Interviewer: The target is a protein from the Terrabacteria group containing the C-terminal domain of sporulation initiation factor Spo0A: MGVLLVEEKALECQIAVMLRLIGVQPNVRGWRYIVDGVKLVAADEELAHHMTKELYPAIAAKHDTTKTRVERCIRHAIEWAYTNGNPDMLKHYLGNIAAYDKGKATNAAFIAGLASWCRE

The starting binder is a nanobody: EVQLAESGGGLVEPGGSLRLSCAASGRISSGSTMGWGRQAPGKQRELVATIYFGGITSYVDSVKGRFTISRDNAKNTVYLQMNSLKPEDTAVYYCNARYRLSGGKWQESWGQGTQVTVSS

This is the structural model for those sequences.
């Protein structure tokens, strides 16, 4: 096993802790897509500016699904977290993000926001 | 700045195969994004295959199942295995890398290109 695999697993664990603290609904497709999105943006921040052209297609290819399904599942997972999750943790991780829609972070803002905590 | 050098282009019959290689002359982290674009005469350059952090790959529909991108981080090299080549695959193929330099600045580099011609 190479160094990349070890780094990737550690990053996945860090992201999972953040999602659990925020209160993203477990055991849904959106959870897995967010984990991959945050991993990818942490490694290549430009992807947050290319959601439809690159990020969603890359996640979709990994999971043998469509980019439209990826977008929808992520959006629904974020909506659920804002309704049912931990508001203190949402404010902690995402409170300074300017890109809100109807009081909730956009897919890009949510993913990029969490990725910024991973790069340090 | 990373410099990219492509090799492996040439003339091949329809149905044939080629393997393109791209060597990077600088340090590119395993987290960087690498890929292949192509430009046919009179057309705009298009990305056709990309390899992201964690080994996630993405392809345009026209090459799915025929082209395989891979990466050897120890050699700073990315490859494009092209099988079942068609005349419409004729183009100059360019290596692409998106990466972060020391000091945090985001960069994108393109190689000089290698000609692939598919003709009877």
């Amino acid at each position: 096993m190479g160094v990349l695999l070890v780094e990737e697993k550690a990053l996945e664990c860090q992201i999972a802790v953040m999602l659990r603290l925020i209160g993203v609904q477990p055991n849904v497709r959106g959870w897995r897509y967010i984990v991959d999105g945050v991993k990818l943006v942490a490694a290549d921040e430009e992807l947050a500016h290319h959601m439809t052209k690159e990020l969603y297609p890359a996640i979709a290819a990994k999971h043998d699904t469509t980019k439209t399904r990826v977008e929808r599942c992520i959006r629904h997972a974020i909506e659920w977290a804002y309704t049912n999750g931990n508001p203190d943790m949402l404010k902690h991780y995402l409170g300074n993000i300017a890109a809100y829609d109807k009081g909730k972070a956009t897919n890009a803002a949510f993913i990029a926001g969490l990725a910024s905590w991973c790069r340090e | 700045e990373v410099q990219l050098a492509e090799s492996g282009g040439g003339l091949v019959e329809p149905g044939g195969s080629l393997r393109l290689s791209c060597a990077a002359s600088g340090r590119i982290s395993s987290g960087s994004t690498m890929g292949w674009g192509r430009q046919a005469p009179g057309k705009q350059r298009e990305l056709v295959a990309t390899i992201y952090f964690g080994g996630i790959t993405s392809y345009v529909d026209s090459v799915k199942g025929r082209f395989t991108i891979s990466r050897d981080n120890a050699k700073n090299t990315v490859y494009l295995q092209m099988n079942s080549l068609k005349p419409e695959d004729t183009a100059v193929y360019y290596c692409n890398a998106r990466y972060r330099l020391s000091g945090g600045k985001w960069q994108e580099s393109w190689g000089q290109g290698t000609q692939v011609t598919v003709s009877s």

Where do they meet?

Designer: At a mostly helical site. On the target, acidic Asp44, Glu45, Glu46 and Glu54 lie beside a nonpolar patch formed by Leu40, Leu47 and Ala58. The binder's CDR2 covers the patch, while CDR1 and CDR3 reach the acids. Numbering runs sequentially along each chain, not by an antibody scheme. Every structure and binding effect here is a computed estimate, presumably reasonable but not measured.

Interviewer: Does S58T make the nanobody bind better?

Designer: Yes, predicted binding goes up. In CDR2, Ser58 only grazes the target's Pro57 and Ala58, whereas threonine rests against that alanine. It keeps the hydroxyl and adds a methyl group, which probably fills a small gap. This design becomes the parent sequence, the one later replacements build on and are compared with.

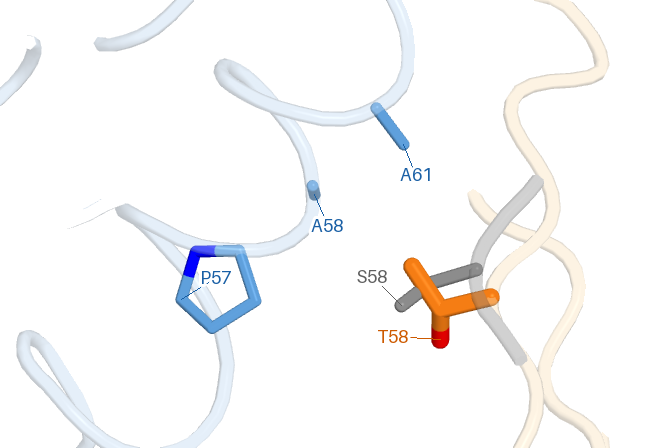
S58T near target Pro57, Ala58 and Ala61, with the old side chain gray, the new one orange and target residues blue. Throughout, dashed lines are the polar contacts of just the one model drawn; only those that persist from model to model count as bonds in the text.

Interviewer: Assume R98G is introduced. Is binding predicted to drop?

Designer: Yes, steeply. Arg98 in CDR3 forms salt bridges with the target's Asp44 and Glu54 and lies against its Glu46. With glycine, no reliable bound arrangement emerges. Removing the side chain presumably leaves those acids without their positive partner, and may also loosen the loop.

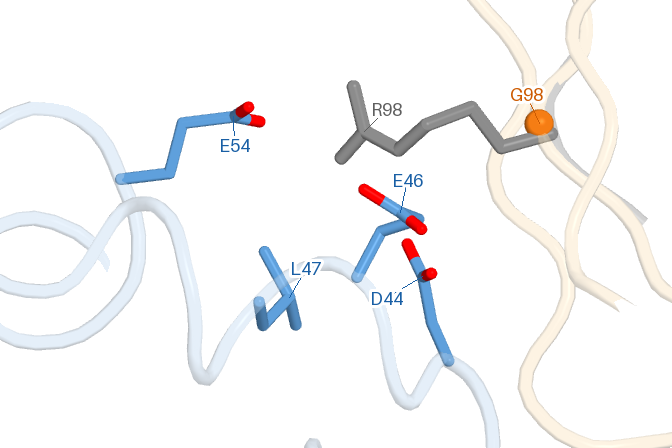
R98G overlaid on the parent's pose, with target Asp44, Glu46, Leu47 and Glu54.

Interviewer: How does T33I affect recognition of the target?

Designer: Predicted recognition suffers badly. Thr33 in CDR1 hydrogen-bonds to the target's Asp44, and the isoleucine design cannot be placed with confidence. Isoleucine branches like threonine but has no hydroxyl, so it likely puts hydrocarbon against a charged group that needs a polar partner.

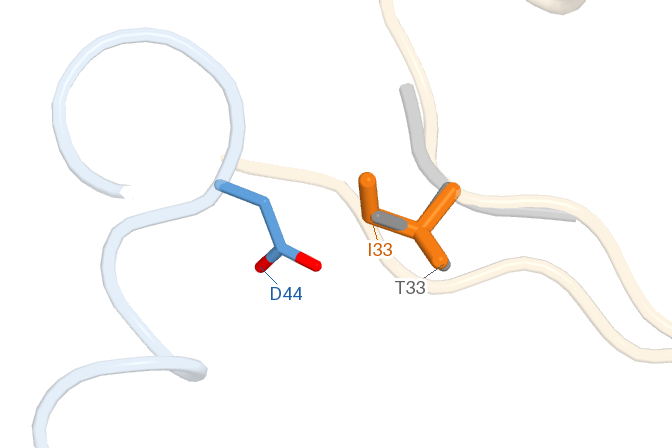
T33I overlaid on the parent's pose, beside target Asp44.

Interviewer: Is I56L an upgrade over the parent sequence?

Designer: No, it's a predicted downgrade. Ile56 in CDR2 nestles against the target's Leu40, Ala58 and Lys62, and leucine touches the same residues. The contacts don't explain the loss, though isoleucine's branching may fit this surface more closely.

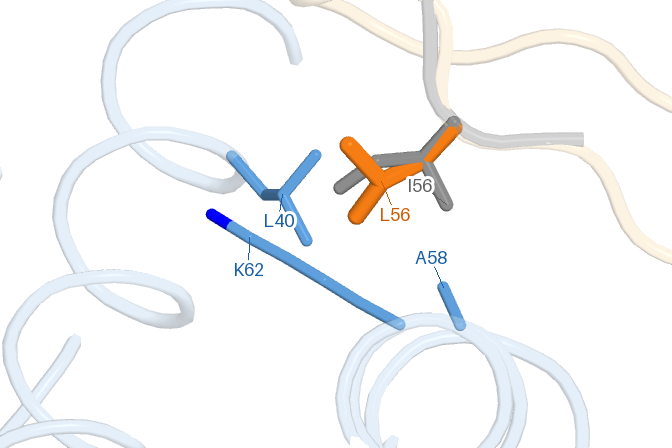
I56L among target Leu40, Ala58 and Lys62.

Interviewer: Does T58I improve binding?

Designer: No, it's predicted to bind far worse. The binder's Thr58 sits against the target's Ala58, but with isoleucine the docking becomes uncertain. Since threonine improves on serine, I infer that there is room for a methyl group and little more, or that their shared hydroxyl matters.

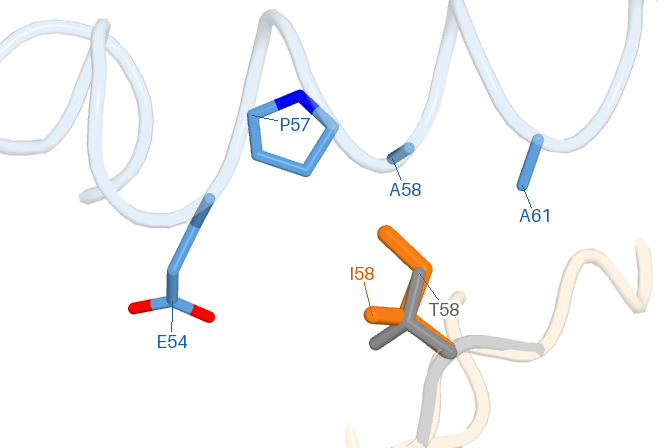
T58I overlaid on the parent's pose, with target Glu54, Pro57, Ala58 and Ala61.

Interviewer: Suppose G55D goes in. Is binding expected to fall?

Designer: No, it's expected to rise. Neither glycine nor aspartate at this CDR2 position keeps a steady contact with the target, and elsewhere the binder's Arg100 loses its salt bridge to target Glu45. The contacts therefore don't account for the gain, and an effect on loop shape is only a guess. G55D joins S58T in the parent sequence.

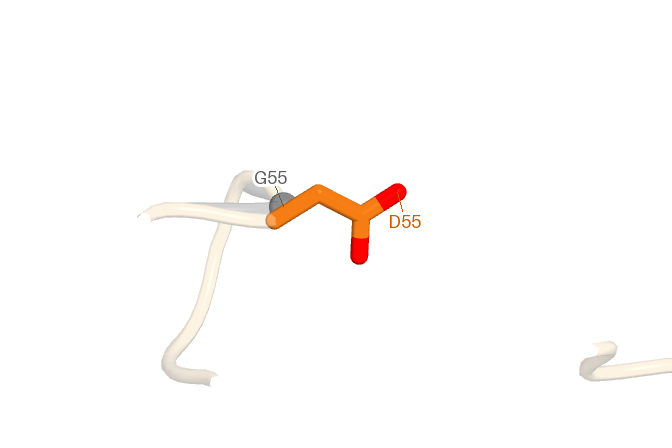
G55D, with no target residue near enough to be drawn.

Interviewer: Help me understand what R98F does to recognition.

Designer: Modelled recognition falls sharply. The binder's Arg98 pairs with target Asp44 and Glu54, while phenylalanine yields no convincing complex. Its ring supplies bulk without charge, which suggests that filling the space among these acids is not enough.

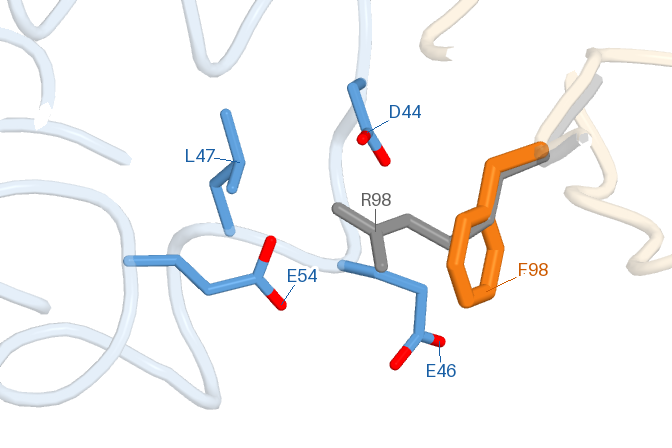
R98F overlaid on the parent's pose, with target Asp44, Glu46, Leu47 and Glu54.

Interviewer: Is F53W a step up for binding?

Designer: No, it's predicted to be a large step down. Phe53 in CDR2 lies against the target's Glu8, Lys39 and Ala43, where a ring can cover the carbon portions of even charged side chains. Tryptophan leaves the binder's placement in doubt. It is still aromatic, but its fused rings may be too broad here.

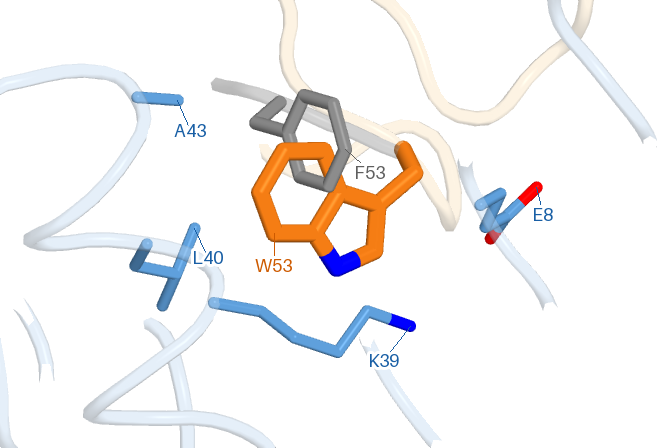
F53W near target Glu8, Lys39, Leu40 and Ala43.

Interviewer: Does T58R make it bind better?

Designer: No, computed binding is much worse. In the current parent, Thr58 fits against the target's Pro57 and Ala58, and with arginine there is no dependable pose. A long, charged side chain seems poorly suited to these small nonpolar residues. Like isoleucine, it may simply be too large.

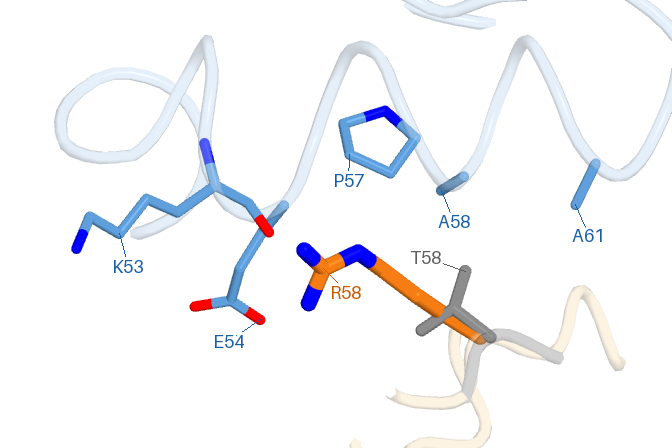
T58R overlaid on the parent's pose, with target Lys53, Glu54, Pro57, Ala58 and Ala61.

Interviewer: With T33R, is binding predicted to drop?

Designer: Yes, by a lot. The hydrogen bond from binder Thr33 to target Asp44 gives way to an arginine that presses on the same aspartate and forms a salt bridge, but the nanobody now sits differently. The longer side chain probably cannot fit the original arrangement. An attractive charge pair need not improve the interface as a whole.

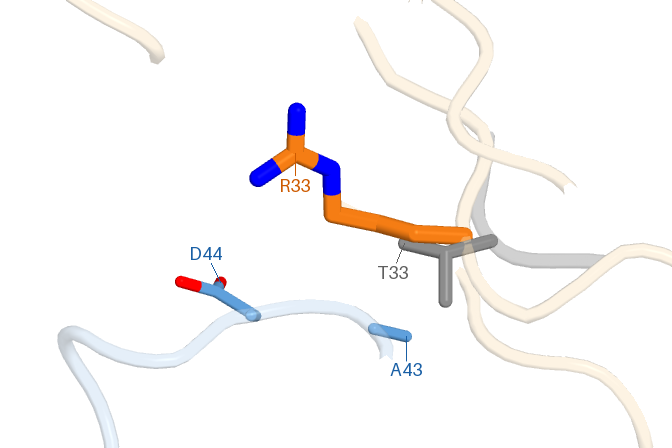
T33R near target Ala43 and Asp44, with the parent overlaid on the variant's pose.

Interviewer: What is the effect of R98K on recognition?

Designer: Recognition is predicted to suffer greatly. Where the binder's Arg98 bridges target Asp44 and Glu54, lysine gives no trustworthy placement despite keeping the charge. Taken with glycine and phenylalanine, this points to arginine's reach and its flat guanidinium group, which can hydrogen-bond in several directions at once.

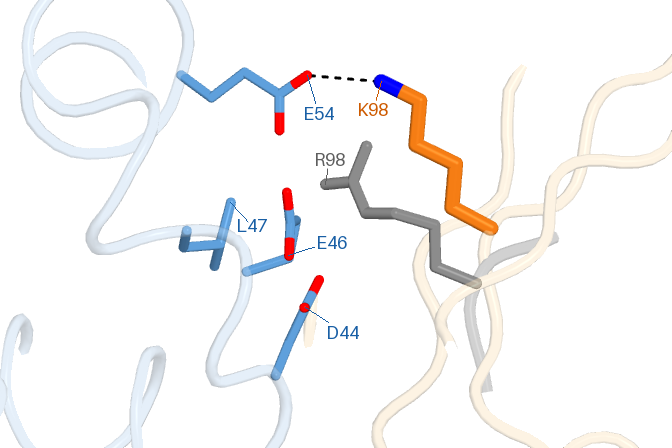
R98K among target Asp44, Glu46, Leu47 and Glu54.

Interviewer: Would G31D be an upgrade?

Designer: No, it's a computed downgrade. Gly31 in CDR1 just brushes the target's Ala43, and so does aspartate, so the contacts offer no clear cause. Extra negative charge near an acidic surface may be unfavorable, or the loop may need glycine's flexibility.

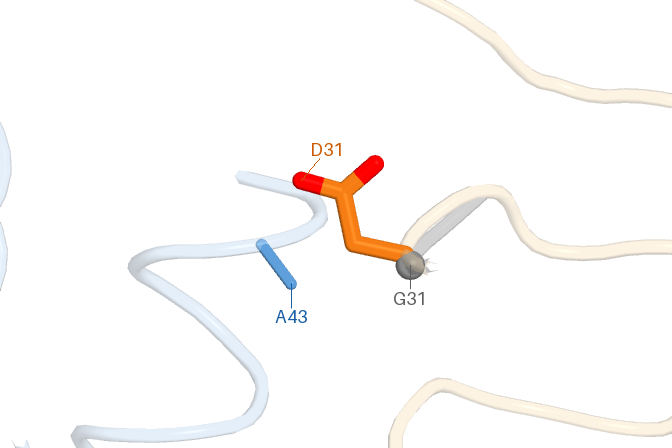
G31D beside target Ala43.

Interviewer: Does I56W strengthen binding?

Designer: No, predicted binding weakens greatly. The binder's Ile56 fits among target Leu40, Ala58 and Lys62, whereas the tryptophan design finds no clear seat. Since even leucine does worse, shape seems to matter here beyond hydrophobicity, and tryptophan probably crowds the patch.

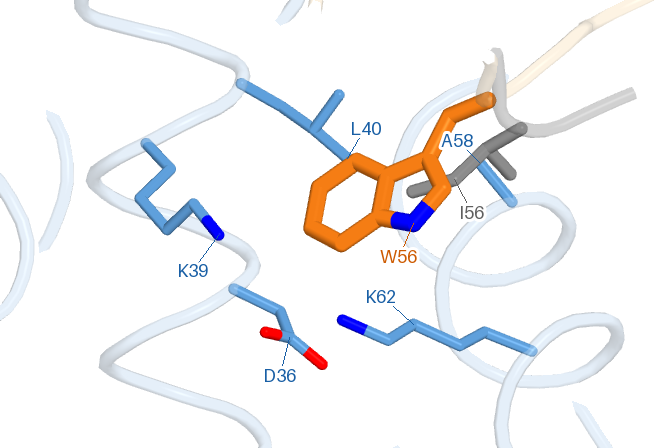
I56W with target Asp36, Lys39, Leu40, Ala58 and Lys62.

Interviewer: Assume Y52K is made. Should we expect binding to drop?

Designer: Yes, a large drop is predicted. Tyr52 in CDR2 leans on the target's Leu47, Glu54 and Ala58 and hydrogen-bonds to that glutamate. Lysine could in principle pair with the acid, yet no well-defined complex results. It likely cannot replace a rigid ring that covers nonpolar surface while holding a hydroxyl in position.

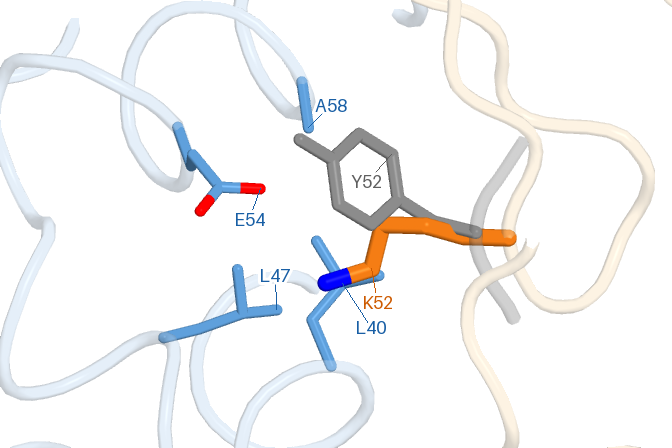
Y52K overlaid on the parent's pose, with target Leu40, Leu47, Glu54 and Ala58.

Interviewer: I wonder how W106L changes recognition.

Designer: Predicted recognition improves greatly. Trp106 in CDR3 lies across the target's Ala43, Asp44 and Glu45, with a hydrogen bond to the last. Leucine gives up that bond and settles along target Asp44, Glu45 and Glu46, while the binder's Arg100 regains its salt bridge to Glu45. The smaller side chain may let the loop seat better and free that glutamate for the arginine. W106L is carried into the parent sequence.

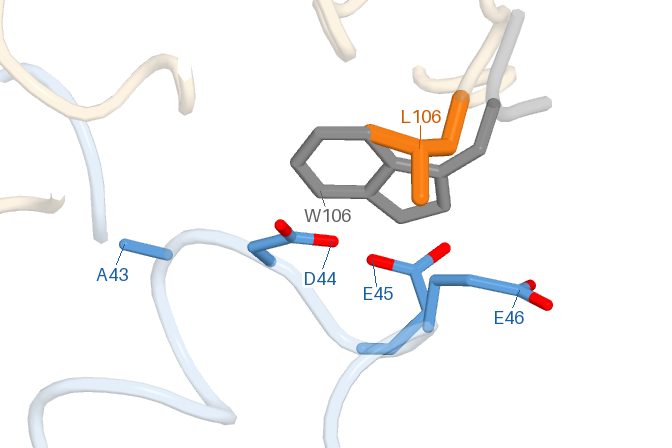
W106L alongside target Ala43, Asp44, Glu45 and Glu46.

Interviewer: Is R100S an upgrade over that parent?

Designer: No, it's modelled as a downgrade. Arg100 in CDR3 pairs with the target's Glu45, though it also approaches the target's like-charged Arg119. Serine makes no lasting contact, so the attraction apparently outweighs the repulsion. Still, the G55D design improves while losing this bridge, which suggests it is helpful but dispensable.

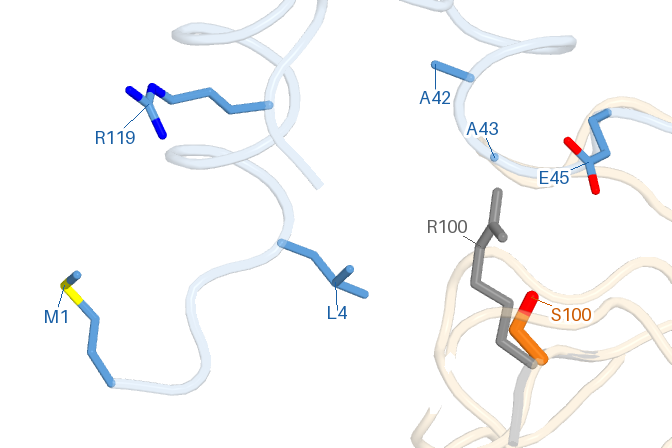
R100S with nearby target residues, including Ala42, Ala43, Glu45 and Arg119.

Interviewer: Does G31V give better binding?

Designer: No, it's predicted to bind far worse. The binder's Gly31 only skims target Ala43, yet with valine the complex is uncertain. Valine is neutral, so charge cannot explain both this loss and the one with aspartate. Tight space or a backbone shape that favors glycine would fit both.

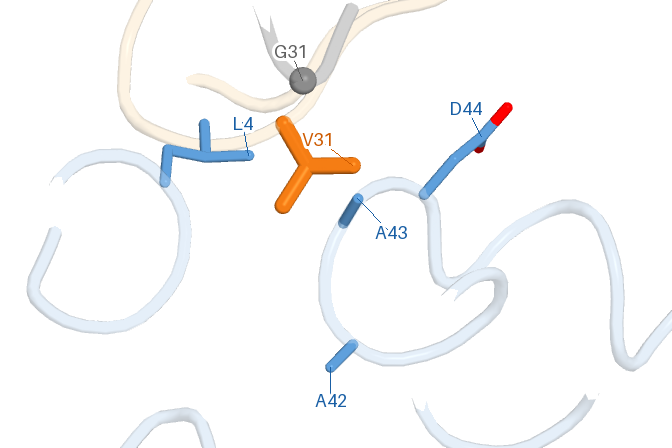
G31V overlaid on the parent's pose, with target Leu4, Ala42, Ala43 and Asp44.

Interviewer: Which design comes out best overall?

Designer: S58T+G55D+W106L, which has a confidently modelled interface and is predicted to bind far better than the starting nanobody. Its sequence is: EVQLAESGGGLVEPGGSLRLSCAASGRISSGSTMGWGRQAPGKQRELVATIYFGDITTYVDSVKGRFTISRDNAKNTVYLQMNSLKPEDTAVYYCNARYRLSGGKLQESWGQGTQVTVSS

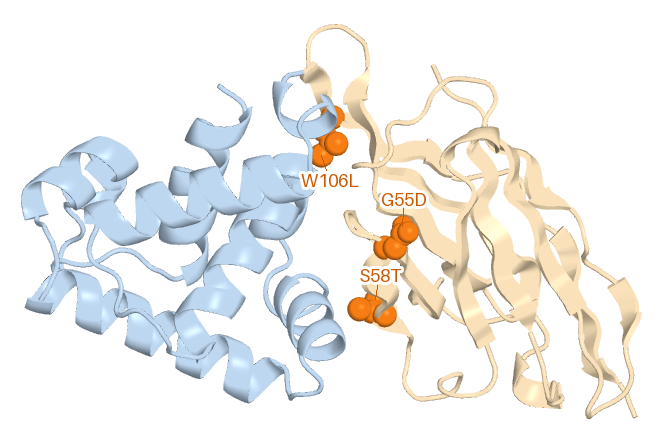
The whole final complex, with the target pale blue, the binder pale orange and the side chains of S58T+G55D+W106L as orange spheres.

Interviewer: So what does this target want from a binder?

Designer: The predictions favor precisely placed partners for its acids. On the binder, that means Arg98 spanning target Asp44 and Glu54, Thr33 offering a hydroxyl on a short side chain to Asp44, and Tyr52 joining a hydrogen bond to Glu54 with coverage of the nonpolar patch. The binder's Arg100 plays a supporting part at target Glu45.

Around those, they favor closely fitted packing from the binder's Phe53, Ile56 and compact Thr58, with leucine preferred to tryptophan at 106. Aspartate is favored at binder position 55 for no evident contact reason, and glycine at 31.

They argue against tryptophan at binder positions 53 and 56, larger side chains at 31, 33 and 58, and lysine as a stand-in for Arg98 or Tyr52. Although the site is acidic, positive charge appears to help only where the side chain also has the shape and reach to fit.